A minibinder for an exposed strand of the arginine repressor

The edge of a β-sheet offers backbone hydrogen bonds that water can also supply, so a binder must align with it while fitting the oily and charged side chains nearby. Here that edge belonged to the arginine repressor from Rosenbergiella, and the binder was a 64-residue miniprotein. All structures and binding effects described here were computed rather than measured.

Target sequence: MERKSVTEKGLVALCQQLIVRGAYTHQTALQKDLEKIVGRISLATISRLLHQLGVTKIQNARGERIYAIDSLHQPRLTPQHPLAEMVIDIVNNESFVLIHTAPGYSQAIARLIDCQHADNILGIVAGNDNVWIAPKDCQSTAQLCHGLRDWLRVGSKN

Starting binder: DSFRMRVDKNFPDPVIIIADRVELISEGKHTVHLRLFEADGSVYDAVLDLRRATLSIDKRKIAN

Backbone model:
């Protein structure tokens, strides 16, 4: 029986968050934690998620081999890692900024913005592939949009 | 099934709302009407009005 609490696209984002925050050495541990949130989920689904995310194993400071999203997919010195690459476009209307993302990444992008770029933002509403952002001042909407495009490096790869 | 909050320019932290899926229903000059879908089948209508500094979220009847 499959729950509808998380779409398949949101499942990818949730899995990524768990891997980034946790120290998972094998699929069954990841499966157990995901199942606490979304209900039953097969190991085949877990394997597909790991493949979609480009998960590898690295050795942490304790000598454990844990799942990680390698440097080609992780934000560090090159913000073109998965979060930046998962943003399709950032646009605005008169009052709001809209971010279009790859399916399942909007929640991660919304939380990143909330944690690290919350200046001039009153509110964020995130779905599966879109993020709606309300600025503190509607006259600053275009500037907020431009700042977010610059900060997430949207369009700088082209 | 409904609540309303003021969107306060001076509040240091943003209000963050995460739903399983969000659709744009309509937008006006200072408003946006979003529909929020939760995984349990619940549906909500969220109206953010920057001029009034309000966010209204009302649960929609799903029987439709």

In the starting model, binder Val15, Ile17 and Ala19 paired with the backbone of target Leu122, Ile124 and Ala126. Each mutant was compared with the parent, meaning the best design up to that point.

Binder Ile18, which lay against target Gln107 from the pairing strand, was changed to Glu. Predicted affinity fell. Glu18 kept that contact and formed a salt bridge with target Arg111, while the binder's Ala19 backbone gained a hydrogen bond to Gln107. These gains did not explain the loss, though partly removing a carboxylate from water may have been costly.

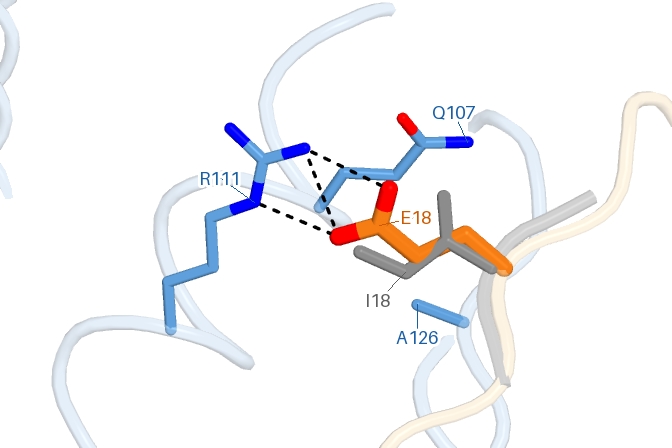
Binder Ile18 to Glu near target Gln107, Arg111 and Ala126, with the old side chain gray, the new one orange and target residues blue. In every panel, a dashed line is a polar contact in that particular model; some don't hold up in repeat predictions, and the text doesn't count them.

Pro14, in the binder loop leading into that strand, touched target Ala118 and Ile121 and was changed to Ile. The modelled interaction got much weaker, and the binder could not be placed reliably. The loop may have needed the backbone constraint of proline's ring.

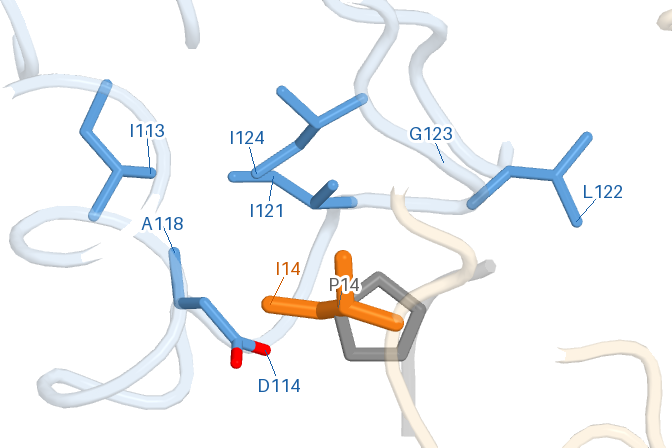
Binder Pro14 to Ile near target Asp114, Ala118 and Ile121.

Binder Leu34 to Lys replaced a strand residue resting on target Val125 and Trp132. This was predicted to weaken binding greatly. No dependable pose emerged, probably because a charge was poorly suited to that nonpolar patch.

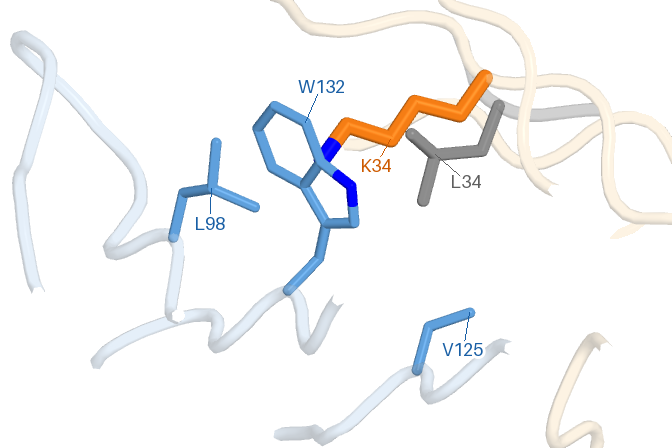
Binder Leu34 to Lys, overlaid on the parent's pose, with target Leu98, Val125 and Trp132.

Binder Pro14 to Leu put a different aliphatic side chain beside target Ala118 and Ile121. Predicted affinity fell sharply, and the binding mode was uncertain. Leucine branches farther from the backbone than isoleucine, so the branch point was unlikely to be the whole problem.

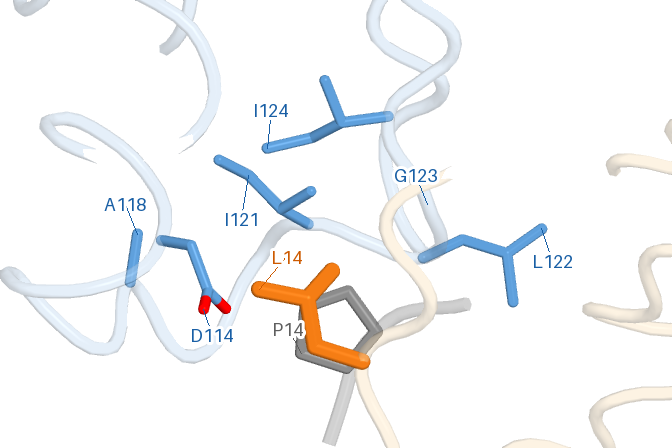
Binder Pro14 to Leu near target Ala118, Ile121 and Gly123.

Binder Val15, whose backbone bonded to target Leu122 and Ile124, was changed to Lys. The mutant was expected to be a weaker binder. In a shifted pose, Lys15 made a salt bridge with target Asp114 and touched Ile121, and binder Leu50 reached target Ala134. The Ile124 pairing survived but the Leu122 pairing did not, suggesting that the new contacts could not repay the disturbed strand.

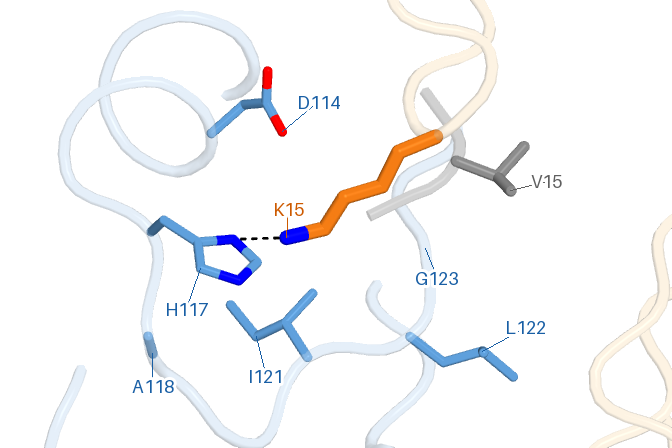
Binder Val15 to Lys near target Asp114, Ile121 and Leu122.

Binder Pro14 to Leu was combined with Glu27 to Asp. The proline had contacted target Ala118 and Ile121, and the glutamate, on the third strand, had hydrogen-bonded to target Asn93. The pair was predicted to weaken binding greatly and gave no trustworthy pose. Leu14 alone had done the same, so the effect of Asp27 remained unknown.

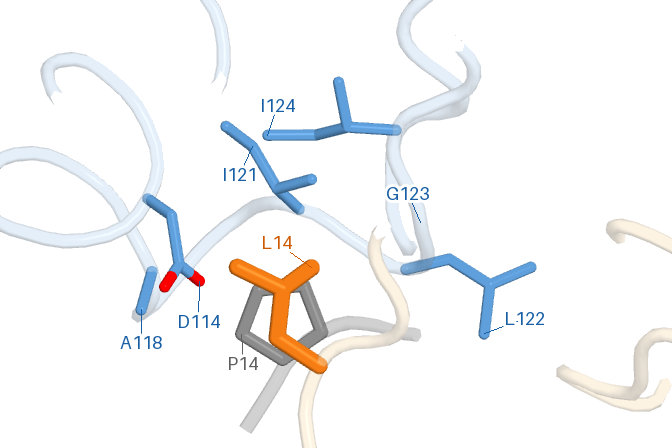
Binder Pro14 to Leu in the double mutant, near target Ala118 and Ile121.

Binder Ile17 to Leu altered a residue that paired with target Ile124 and Ala126 and leaned on Val125. The modelled interaction got weaker, with no well-defined placement. Isoleucine's β-branched shape favors strands and may have helped hold this segment extended.

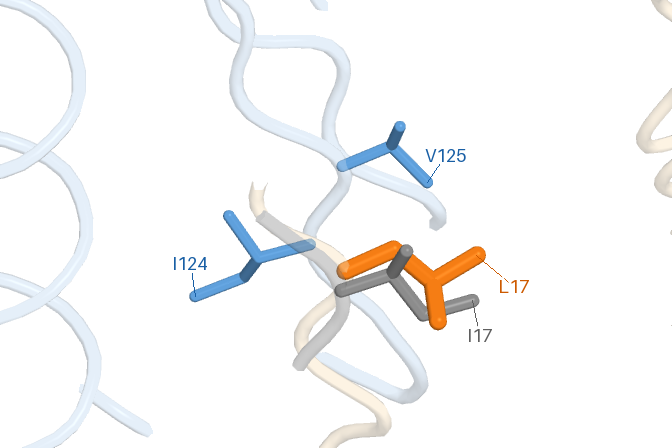
Binder Ile17 to Leu, overlaid on the parent's pose, with target Ile124 and Val125.

Just beyond the pairing strand, binder Ala19 bonded to the backbone of target Ala126 and was changed to Tyr. A large fall in predicted affinity followed. The pose was unresolved, but a bulky ring could plausibly have kept the backbones apart.

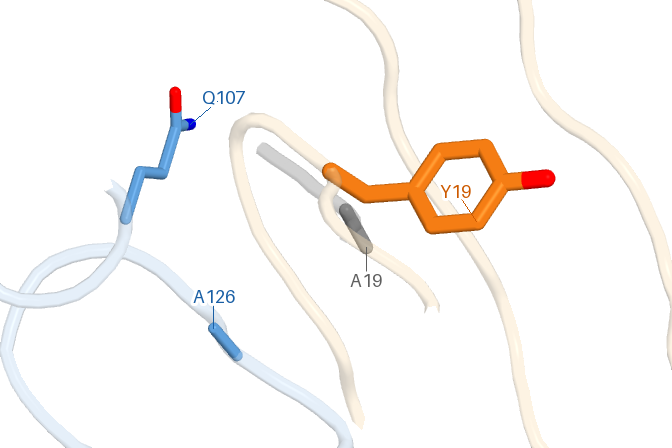
Binder Ala19 to Tyr near target Gln107 and Ala126.

Binder Leu34 to Phe offered an aromatic ring where leucine had met target Val125 and Trp132. It was expected to reduce affinity. Phe34 kept both partners, but the binder moved: its Val22 lost a backbone hydrogen bond to target Asn130, and its Leu50 left target Phe96 and Pro135. Together with the Lys mutant, this suggested that both size and nonpolar character mattered.

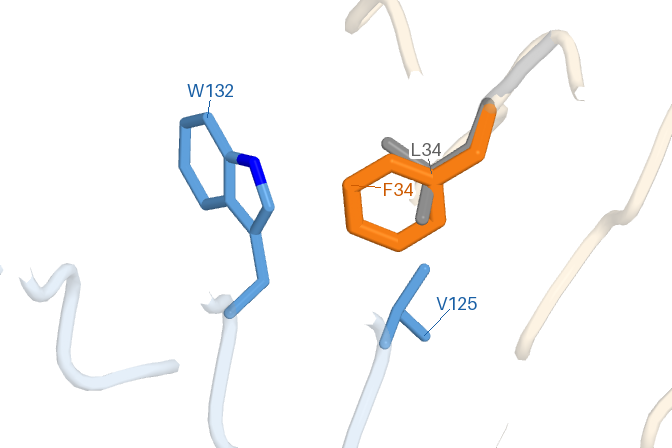
Binder Leu34 to Phe near target Val125 and Trp132, with the parent overlaid on the new pose.

The binder's Lys9, a loop residue that only grazed target Leu122 and Lys136, was changed to Asp. Predicted affinity fell. Asp9 made no persistent contact with the target, and the contacts offered no clear explanation.

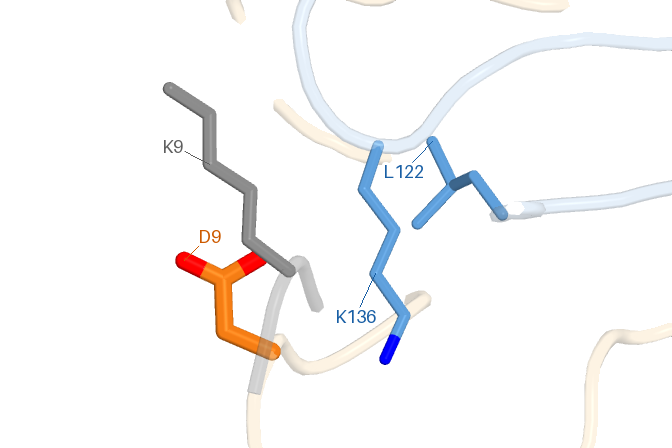
Binder Lys9 to Asp near target Leu122 and Lys136.

Binder Val22 to Asn changed a third-strand residue that covered target Val125 and Gly127 and bonded through its backbone to Asn130. This mutant was expected to be a far weaker binder. It had no reliable pose, perhaps because a polar amide suited neither the strand nor the nonpolar contact.

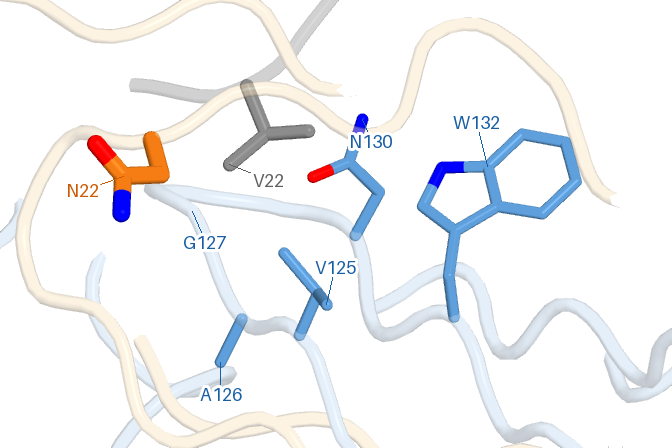
Binder Val22 to Asn, overlaid on the parent's pose, with target Val125, Gly127 and Asn130.

Binder Pro14 to Ser, beside target Ala118 and Ile121, came with binder Ser42 to Glu, at a strand position lacking lasting target contact. The modelled interaction got weaker. Ser14 retained Ile121 and hydrogen-bonded to target Asp114, but lost Ala118 as the pose shifted. A looser loop was a possible cause, although the two changes could not be separated.

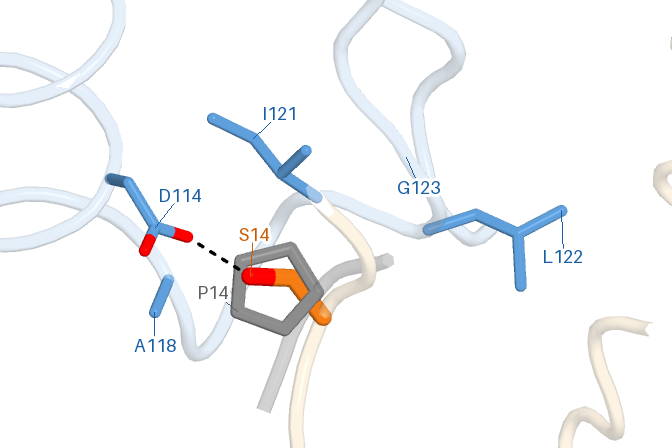
Binder Pro14 to Ser near target Asp114, Ala118 and Ile121.

Binder Asp20 to Asn removed a charge from a third-strand residue that lightly brushed target Gly127 and Asn128. The change was predicted to weaken binding. Asn20 paired with the backbone of Asn128, and the binder's Ala19 backbone bonded to target Gln107, gains that left the result unexplained.

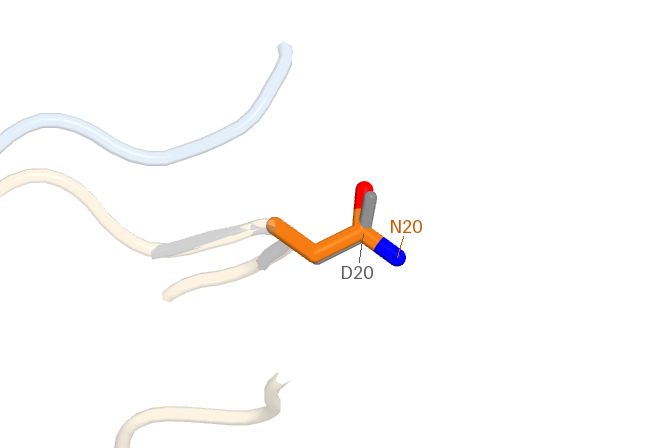
Binder Asp20 to Asn, with the parent overlaid on the new pose and no target residue close enough to draw.

Binder Pro14 to Phe brought an aromatic side chain to the contact with target Ala118 and Ile121. Predicted affinity fell, and the placement was doubtful. The loss was smaller than with Ile or Leu, which pointed toward proline's particular geometry more than a simple size limit.

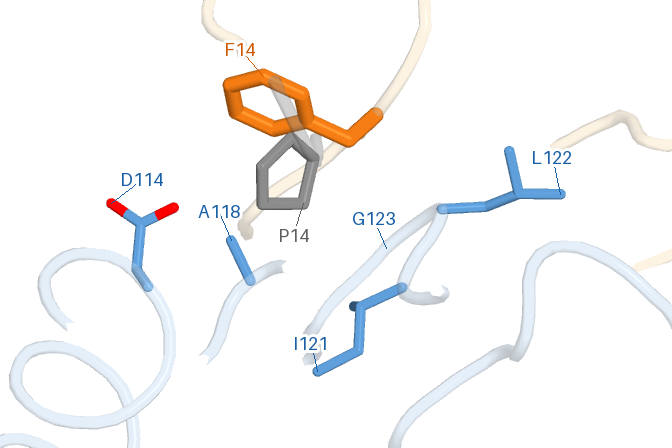
Binder Pro14 to Phe, overlaid on the parent's pose, with target Asp114, Ala118 and Ile121.

With the starting design still the parent, its loop residue Leu50, which touched target Ser95, Phe96 and Pro135, was changed to Ile. Predicted affinity rose, and this mutant became the parent. Ile50 kept those neighbors and added target Ala134, so moving the branch apparently improved the fit.

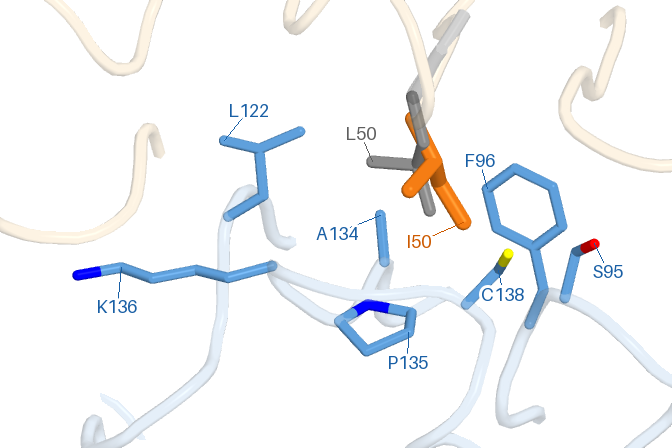
Binder Leu50 to Ile near target Ser95, Phe96, Ala134 and Pro135, with the earlier binder overlaid on the new pose.

Binder Val32 to Leu lengthened a fourth-strand side chain facing target Phe96 and Trp132. The modelled interaction got stronger, and the change was carried forward with Ile50. Leu32 met the same rings, probably filling the space beside them more fully, and binder Glu27 now also rested against target Asn93.

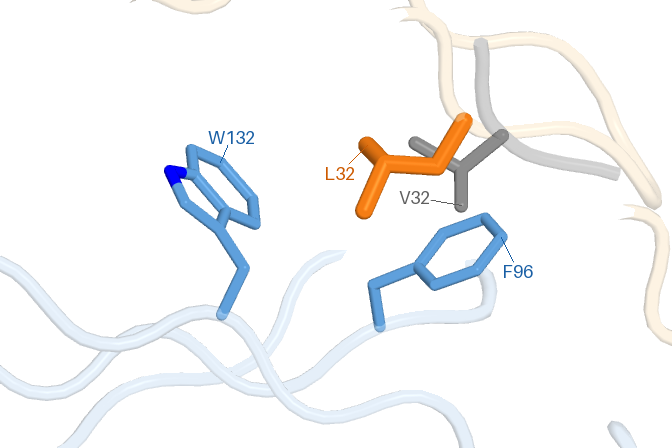
Binder Val32 to Leu near target Phe96 and Trp132.

Binder Asp13 to Arg and Ile18 to Glu were made together on that parent. Asp13, in a loop, had formed a salt bridge with target Arg21, and Ile18 had touched target Gln107. The pair was expected to enhance affinity, and both were kept. Arg13 lay against target Val20 and engaged target Asp114 through a salt bridge and a hydrogen bond to its backbone. Glu18 stayed on Gln107, and its backbone bonded to the target's Lys9. Target Arg21 found new partners in binder Asp8 and Phe11, while binder Pro14 reached target Gly123. Since Glu18 alone had lowered predicted affinity, Arg13 might have been responsible, but it was never tried alone and the parent had changed.

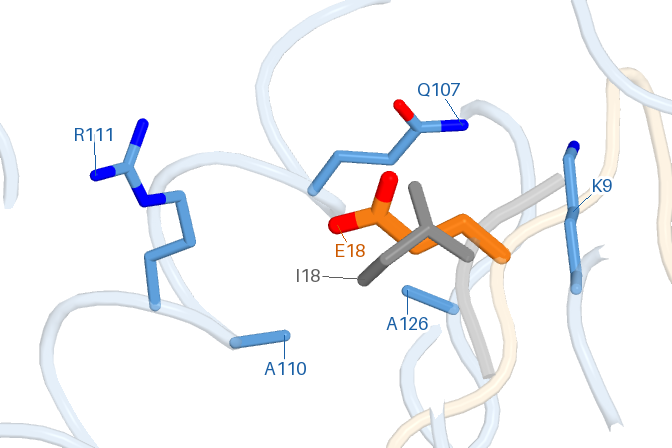
Binder Ile18 to Glu in the double mutant, near target Lys9, Gln107 and Arg111.

The best design overall carried Arg13, Glu18, Leu32 and Ile50. It had a confidently modelled interface and was expected to be a much stronger binder than the start.

Final binder: DSFRMRVDKNFPRPVIIEADRVELISEGKHTLHLRLFEADGSVYDAVLDIRRATLSIDKRKIAN

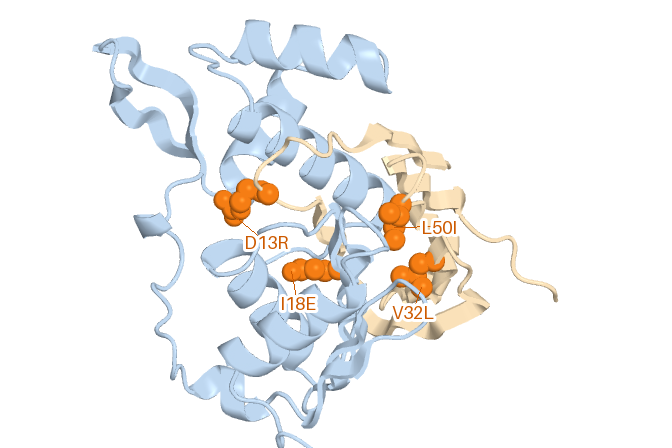
The whole final complex, with the target pale blue, the binder pale orange and side chains that differ from the start as orange spheres.

For this target, the predictions favored a binder strand paired along target Leu122 to Ala126, with proline at binder position 14, β-branched residues at 15 and 17, and a small residue at 19. Beside it, they favored closely fitted aliphatic side chains: binder Val22 and Leu34 over target Val125, binder Leu32 against target Phe96 and Trp132, and binder Ile50 by target Phe96 and Pro135. Binder Arg13 and Glu18, near target Asp114 and Gln107 respectively, were supported only as a pair. The predictions disfavored replacing the binder's Pro14, putting polar groups at 22 or 34, and adding rings at 19 or 34. An extra salt bridge or hydrogen bond did not by itself ensure higher predicted affinity, and was a poor trade for strand pairing or a snug nonpolar fit.